An antibody that binds a surface of strands and loops has two chemical jobs: it must cover exposed nonpolar side chains, and it must find partners for the polar groups it cuts off from water. The surface here belonged to a DUF192 domain-containing protein, and the binder was an Fv. All structures and outcomes below were computed, so treat them as plausible predictions that no experiment has checked.

Target sequence: MFRRSVPDGYALVFPFDGADTQWLHMLFVPFAIDALWLVDGEVRKRKRLAPFVGLGRGRADTVVELPAGAADGVSVGDEVRLVE

Starting Fv: VH: QVQLQQSDAELVKPGASVKISCKASGYRYSFPLMHWVKQKPEQGLEWIGYIIVYNGETKYNEKFKGKATLTADKSSSTAYMQLNSLTSEDSAVYFCKMEPPAYWGQGTTLTVSS VL: DIVMTQSQKFMSTSLGNRVSVTCKASQNIKILLAWFQQKPGQSPKTLIYSASNRYSGVPDRFTGSGSGTDFTLTINNVQSEDLAEYFCQQYTTPPPTFGGGTKLEIK

Predicted structure:
């Protein structure tokens, strides 16, 4: 398990009350993104979402959206923290 | 939970400029993509453009180049759209829309009247 | 720009009926089409994306179909809360463009 840091302002972060299934739809997003579904800071899912048609779901208390490629080398089980 | 709060309705004279704001609230460090959409009374919707807040990159509908300028302030989580050289054709409701996921602002009514 | 045409501006129906709203694209947009609902005085709400996929929270009585240039939004078992205007939108190439809308009245 590797620890990863995400700089402030580099990512979009959606915290939720408790872990539940979280969906992402790429309607009107003209570029790919990398998405992470986190539970207690641990990556439970990583997926590259294609422009316009991309769809992903995973159990998460936090969803992190990054520029495509930014999550290369992030694995399920890694710990991710937001660096301020 | 993310909410988009737009600035209040505006009544302005022809030739003026207006700056409409769209403030995102909720727990987040930034927002990735903000679209702006124009809706005229009794007519359809028109896409104005988007801004990517992370890097300031914009894309405009050619119809709105020179009319609209999109900016953002990361520190306040606020996107702005400035409309210049207003005419009666600019009277409309303007929406901001964040993606992904999709969240819509409540709309800002602009009335341009002499 | 890709022109999206909704030939019916107004439609009227009764509770429980089935209604179909059509949308035609001026060129092939594959399945990159969304449907929106806008109730009076409200912001648009996404119903369908990718021609046929319902957005989260949308009742299953709303279905989308079609590909290429001809698309249909079907509302089964129409309810009183379905009083709204319905728009299609393509998102294959900028600028994304909208149909002119179809206002659904419920008698």
């Amino acid at each position: 398990m590797f620890r990863r840091s995400v700089p402030d302002g580099y990512a979009l972060v959606f915290p939720f009350d408790g872990a539940d299934t979280q969906w992402l739809h790429m309607l009107f997003v003209p570029f790919a993104i990398d998405a992470l579904w986190l539970v207690d800071g641990e990556v439970r899912k990583r997926k590259r979402l294609a422009p316009f048609v991309g769809l992903g779901r995973g159990r998460a208390d936090t969803v992190v959206e990054l520029p495509a490629g930014a999550a290369d080398g992030v694995s399920v089980g890694d710990e991710v923290r937001l660096v301020e | 939970q993310v909410q988009l709060q737009q600035s209040d309705a505006e009544l302005v004279k022809p030739g003026a400029s207006v700056k409409i704001s769209c403030k995102a609230s909720g727990y987040r460090y930034s927002f990735p993509l903000m679209h702006w959409v124009k809706q005229k009374p009794e007519q359809g919707l028109e896409w104005i453009g988007y801004i990517i807040v992370y890097n300031g990159e914009t894309k405009y509908n050619e119809k709105f180049k020179g009319k609209a300028t999109l900016t953002a302030d990361k520190s306040s989580s606020t996107a702005y759209m400035q409309l210049n050289s207003l005419t009666s054709e600019d009277s409309a409701v303007y929406f901001c829309k964040m993606e992904p996921p999709a969240y819509w602002g409540q709309g800002t009514t602009l009335t341009v009247s002499s | 720009d890709i022109v999206m045409t909704q030939s019916q501006k107004f439609m009227s129906t009764s509770l429980g009926n089935r209604v179909s709203v059509t949308c035609k694209a001026s060129q092939n947009i594959k399945i990159l089409l969304a449907w929106f609902q806008q109730k009076p005085g409200q912001s648009p709400k996404t119903l369908i994306y990718s021609a046929s996929n319902r957005y989260s929270g949308v009742p299953d009585r709303f279905t989308g179909s079609g590909s290429g240039t001809d698309f249909t939004l079907t509302i089964n078992n129409v309810q009183s809360e379905d009083l709204a205007e319905y728009f299609c939108q393509q998102y294959t190439t900028p600028p994304p463009t909208f149909g002119g809308g179809t206002k659904l009245e419920i008698k």

Numbering is sequential along each chain and follows no antibody scheme. Binder residues are marked heavy or light, and unmarked residues are the target's. Each mutant was made from, and compared with, the best design so far, the incumbent. The starting Fv could not be placed reliably on the target.

Heavy E99R reversed a charge in CDR-H3, where the glutamate had no assignable partners. It was predicted to be harmful and was dropped. The mutant's placement was also uncertain, so contacts could not explain the result.

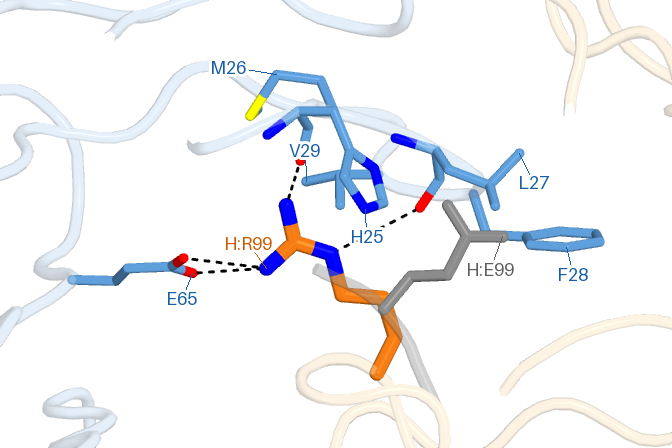
Heavy E99R near target Leu27, Phe28 and Glu65, with the old side chain gray, the new one orange and target residues blue. Dashes in these pictures mark polar contacts in a single prediction; some don't hold up in repeat predictions, and the text doesn't count them.

Heavy Y27F/Y29H replaced two CDR-H1 tyrosines whose contacts were likewise unknown. The pair was predicted to be helpful and became the incumbent. A defined complex emerged, with heavy Phe27 against Leu12 and Phe14, and heavy His29 against Val6 and Ala11. Removing a hydroxyl may have suited that greasy strand, though neither edit was tested alone.

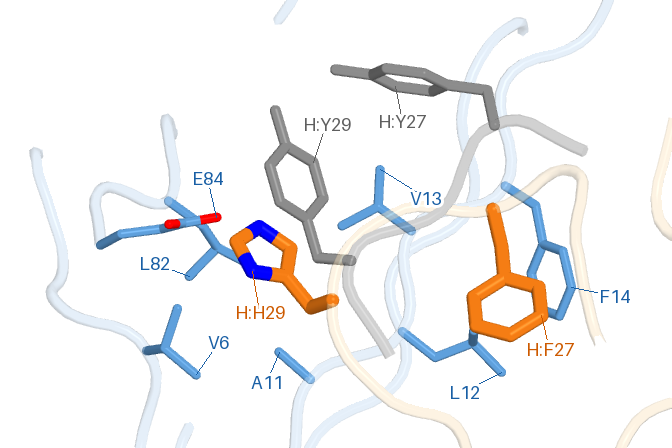
Heavy Y27F/Y29H with target Val6, Ala11, Leu12 and Phe14.

Heavy V53T put a hydroxyl on a CDR-H2 residue that had no consistent contact with the target. The prediction was harmless, with essentially no change, and the valine stayed. Threonine found no partner either, which probably explained the indifference.

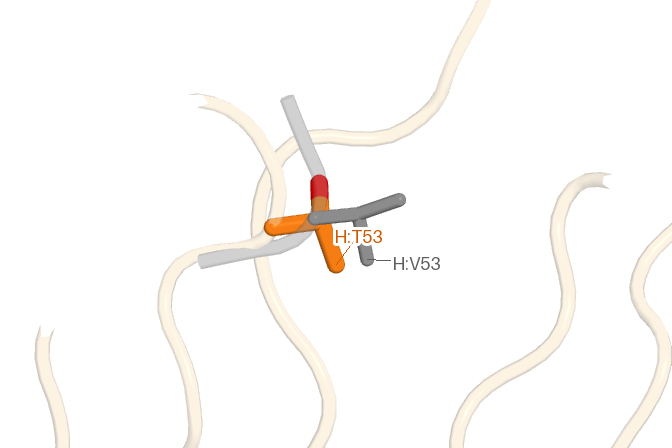
Heavy V53T, with no target residue close enough to draw.

Heavy F27E/P100N changed the ring lying on Leu12 and Phe14, along with a CDR-H3 proline resting on Met26 and Val29. This was predicted to be severely harmful and was rejected. The Fv no longer had a dependable placement. A carboxylate and an amide are costly to bury against nonpolar groups, so either edit could have been responsible.

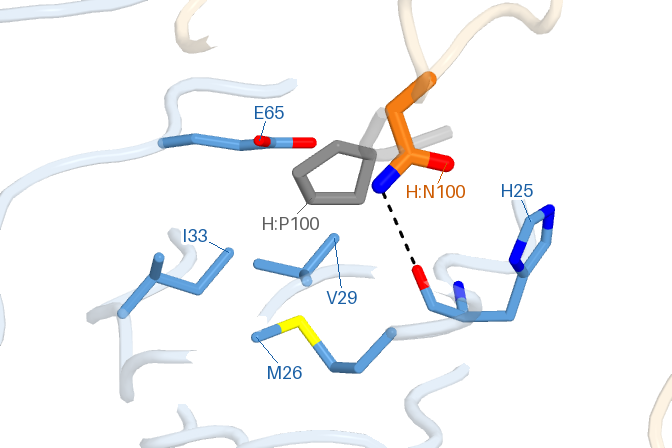
Heavy P100N with target Met26, Val29 and Glu65.

Heavy S30G/I52Y came with light P96F. Heavy Ser30 had shared a backbone hydrogen bond with Ala11, heavy Ile52 in CDR-H2 had touched Phe31, and light Pro96 in CDR-L3 had touched Phe28. Predicted to be helpful, all three edits were carried forward. Heavy Gly30 only grazed Ala11 and Leu12, heavy Tyr52 stayed on Phe31, and light Phe96 reached both Phe28 and Phe52. Light Ala34 and light Phe36 also closed on Phe28, while heavy Pro32 left Tyr10 and heavy Tyr54 left Gly9. Better enclosure of Phe28 plausibly outweighed those losses, but the credit could not be divided.

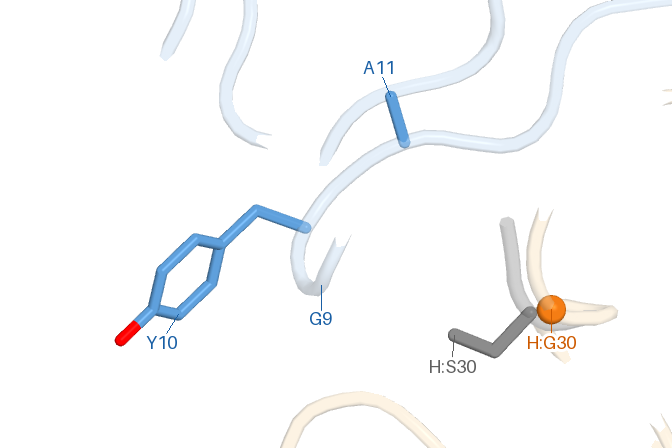
Heavy S30G beside target Gly9, Tyr10 and Ala11.

Light Q90I replaced a CDR-L3 glutamine that only brushed Phe28. The edit was predicted to be helpful and joined the incumbent. Isoleucine hardly reached Phe28 either, but light Tyr91 gained a backbone hydrogen bond to it, and light Thr92 took over from that tyrosine on Phe52. Light Ala34 left Phe28, and light Tyr49 lost a hydrogen bond to His25. The benefit was probably indirect, through the shape of the loop.

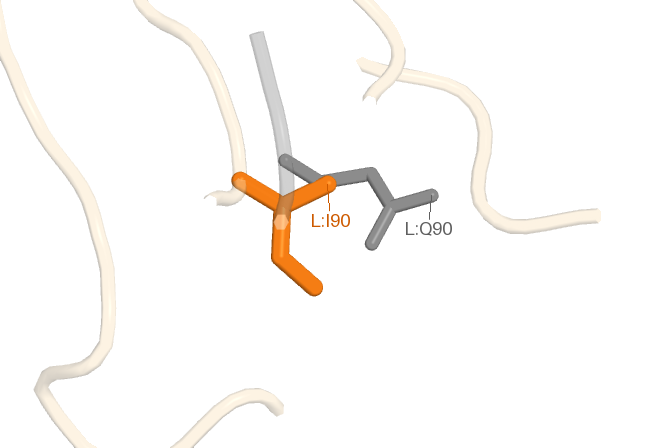
Light Q90I, with no target residue within drawing distance.

Light Y91W/T92A altered the next two residues. The tyrosine had lain against Leu27 and Phe28, bonding to the latter's backbone, and the threonine had met Phe52. The mutant was predicted to be very harmful and was discarded. Light Trp91 touched Leu27, Phe28, Phe52 and Val53, and light Ala92 still met Phe52, but the backbone bond was gone. The larger ring may have pushed the loop out of register despite touching more of the target.

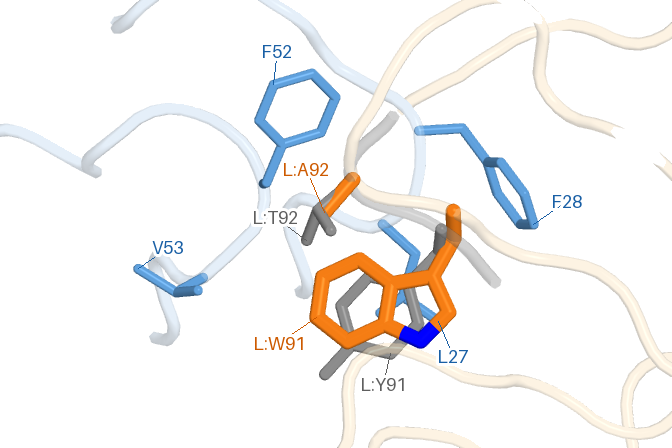
Light Y91W/T92A with target Leu27, Phe28, Phe52 and Val53.

Heavy M34I, at a CDR-H1 position with no regular target partner, was paired with light Q89A, whose CDR-L3 glutamine had pressed on Phe28. Together they were predicted to be helpful, giving a new incumbent. Heavy Ile34 remained off the interface, and light Ala89 scarcely reached Phe28. The contacts offered no clear explanation, although removing an amide beside that ring or repacking the heavy domain might have contributed.

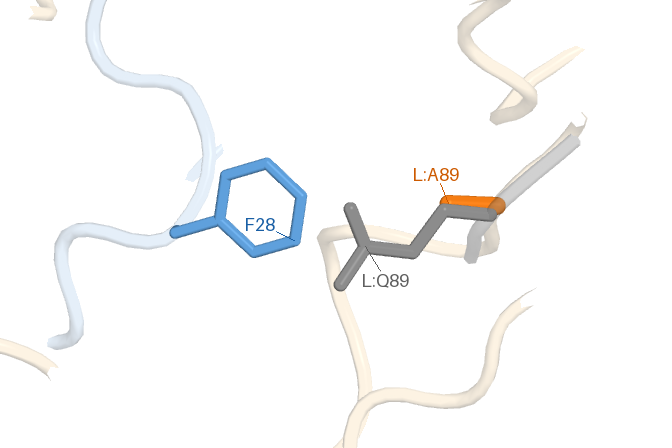
Light Q89A next to target Phe28.

Heavy G30P/P100S was combined with light S56Y. By now heavy Gly30 had a backbone hydrogen bond to Ala11, heavy Pro100 sat on Met26 and Val29, and light Ser56 in CDR-L2 skimmed Trp23 and His25. The prediction was harmful, so the incumbent stood. Heavy Pro30, which has no backbone NH, lost the bond, and heavy Ser100 made only glancing contacts. Heavy His29 also left Leu82. Light Tyr56 reached Trp23 and heavy Glu99 met Leu27 and Val29, apparently without making up the difference.

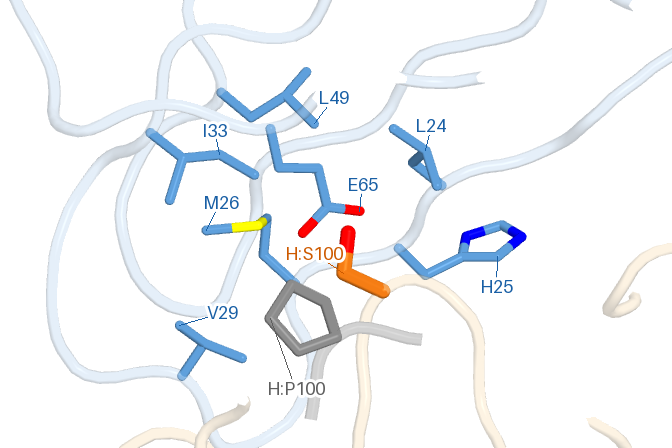
Heavy P100S among target Leu24, Met26, Val29, Ile33 and Glu65.

Heavy Y50V/P101V put valine in place of a CDR-H2 tyrosine on Pro30 and a CDR-H3 proline on Phe14 and Leu24. Predicted to be strongly harmful, it was set aside. Heavy Val50 nearly lost Pro30, heavy Val101 kept only Phe14, and heavy Tyr54 lost a Gly9 contact it had regained. New contacts, including heavy Lys59 on Pro30, were presumably poor substitutes for the fit of the two rings.

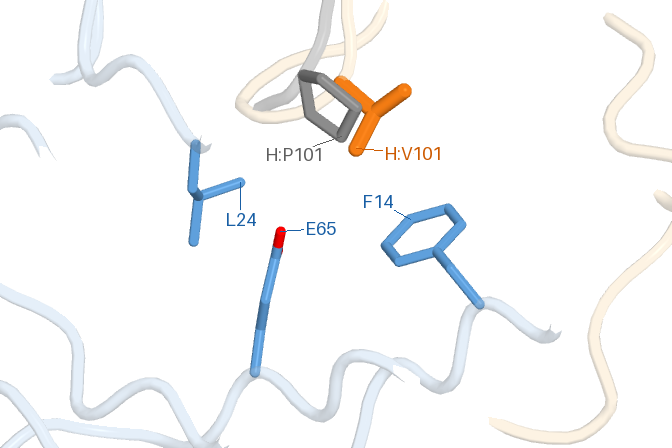
Heavy P101V with target Phe14, Leu24 and Glu65.

Heavy L33Q and light Y91Q introduced amides where a CDR-H1 leucine had covered Val29 and Phe31, and the tyrosine had held Leu27 and Phe28. The combination was predicted to be highly harmful and was not kept. Heavy Gln33 retained only Phe31, and light Gln91 only Leu27. Phe28 lost packing and hydrogen bonds from both light position 91 and heavy His35, suggesting that the grip on this hydrophobic loop had loosened on both chains.

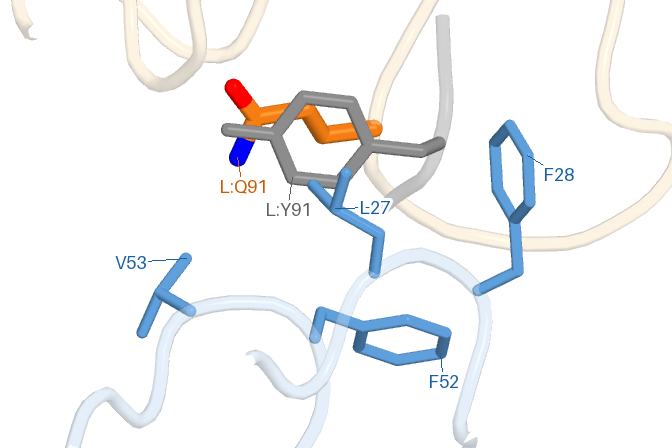
Light Y91Q with target Leu27, Phe28, Phe52 and Val53.

Light S56G removed the small side chain at the fringe of Trp23 and His25. It was predicted to be harmless but no real gain, so serine remained. Glycine had no lasting contact, while light Tyr55 picked up Leu27. The serine probably contributed little.

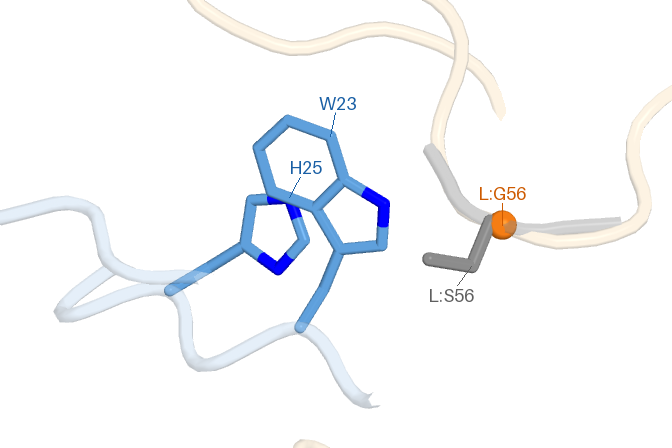
Light S56G near target Trp23 and His25.

Heavy P101A trimmed the proline on Phe14 and Leu24, while light Y49H changed a framework tyrosine on His25 and Leu27. This pair was predicted to be harmful and was dropped. Light His49 kept both partners and added Leu55, but heavy Ala101 lost Leu24, just as valine had. That repetition suggested a particular fit for proline, although both mutants carried another edit.

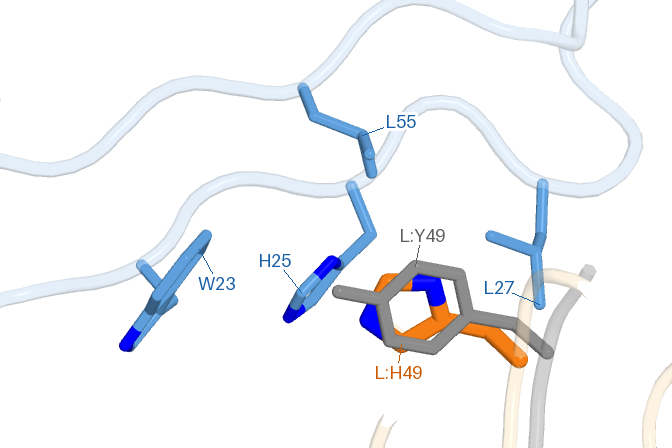
Light Y49H with target Trp23, His25, Leu27 and Leu55.

Heavy F27I/G30I and light Y49Q changed the phenylalanine on Leu12 and Phe14, the glycine bonded to Ala11, and the tyrosine on His25 and Leu27. The predicted effect was very harmful, and the incumbent was retained. Heavy Ile27 kept its partners, light Gln49 touched Leu27 and hydrogen-bonded to His25, and light Ser56 met Trp23. Heavy Ile30, however, lost the backbone bond. That loss, or the removal of two aromatic faces, could have accounted for the drop.

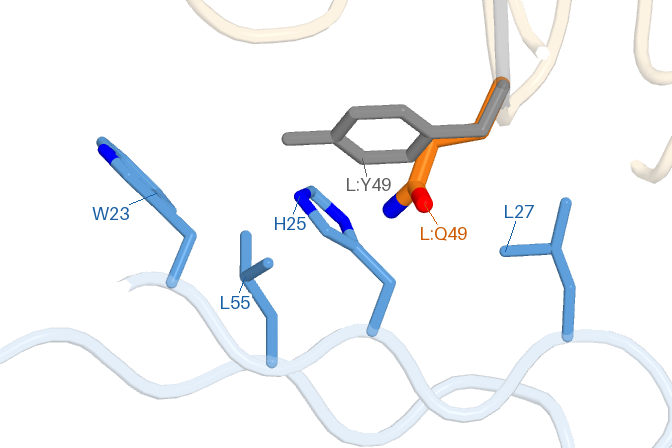
Light Y49Q with target Trp23, His25, Leu27 and Leu55.

Heavy Y50P and light Y91P/F96L replaced the rings that touched, respectively, Pro30, Leu27 with Phe28, and Phe28 with Phe52. The mutant was predicted to be severely harmful and was rejected. Light Pro91 preserved its contacts, including the backbone bond, but heavy Pro50 lost Pro30 and light Leu96 lost Phe52. Contacts with Asp8, Tyr10 and Leu24 also disappeared, while others formed at Pro15 and Leu27. Reduced aromatic cover and backbone strain from the prolines were both plausible causes.

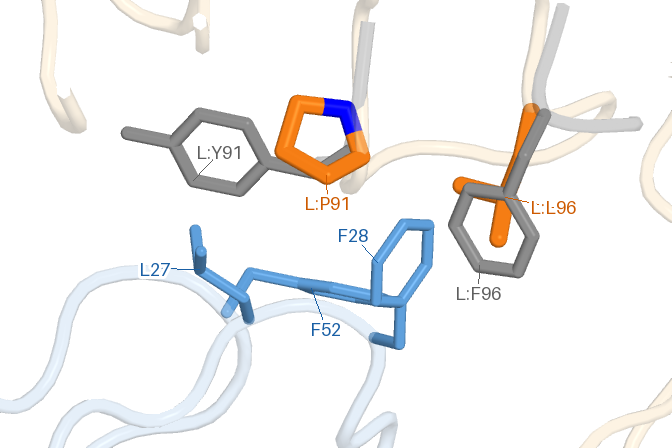
Light Y91P/F96L with target Leu27, Phe28 and Phe52.

The best design overall carried heavy Y27F/Y29H/S30G/M34I/I52Y and light Q89A/Q90I/P96F. It was predicted to be far better than the start, with a confidently modelled interface.

Final Fv: VH: QVQLQQSDAELVKPGASVKISCKASGFRHGFPLIHWVKQKPEQGLEWIGYIYVYNGETKYNEKFKGKATLTADKSSSTAYMQLNSLTSEDSAVYFCKMEPPAYWGQGTTLTVSS VL: DIVMTQSQKFMSTSLGNRVSVTCKASQNIKILLAWFQQKPGQSPKTLIYSASNRYSGVPDRFTGSGSGTDFTLTINNVQSEDLAEYFCAIYTTPPFTFGGGTKLEIK

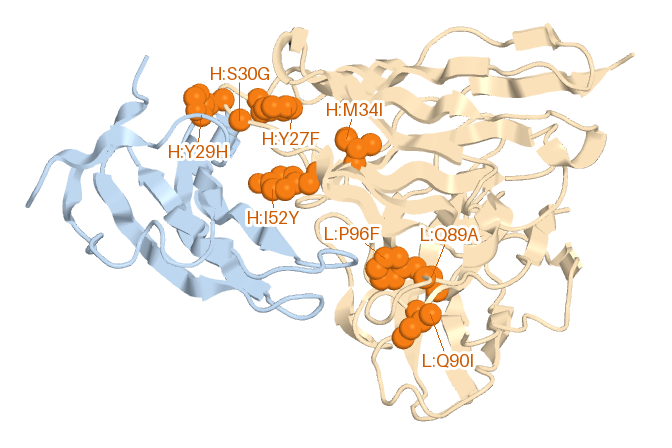
The whole final complex, with the target pale blue, the binder pale orange and side chains that differ from the start as orange spheres.

The predictions favored, above all, a largely aromatic enclosure for the target loop from Met26 to Phe31. Light Phe36, light Tyr91, light Phe96 and heavy His35 surrounded Phe28, whose backbone was hydrogen-bonded by the tyrosine's main chain and by the histidine. Heavy Leu33 and heavy Pro100 supplied nonpolar cover for Val29, while heavy Tyr50, heavy Tyr52 and light Tyr49 laid rings on Pro30, Phe31 and Leu27, respectively. Nearby, isoleucine was preferred to glutamine at light position 90, the only gain traced to a single edit.

They also favored hydrophobic cover for Leu12, Phe14 and Leu24 from heavy Phe27 and heavy Pro101, next to backbone hydrogen bonds from heavy Arg28 to Val13 and from the small heavy Gly30 to Ala11. The things to avoid, inferred mostly from combined edits, were polar replacements at the nonpolar contacts, smaller substitutes for the interface rings, proline or isoleucine at heavy position 30, and extra bulk that came at the price of a backbone hydrogen bond.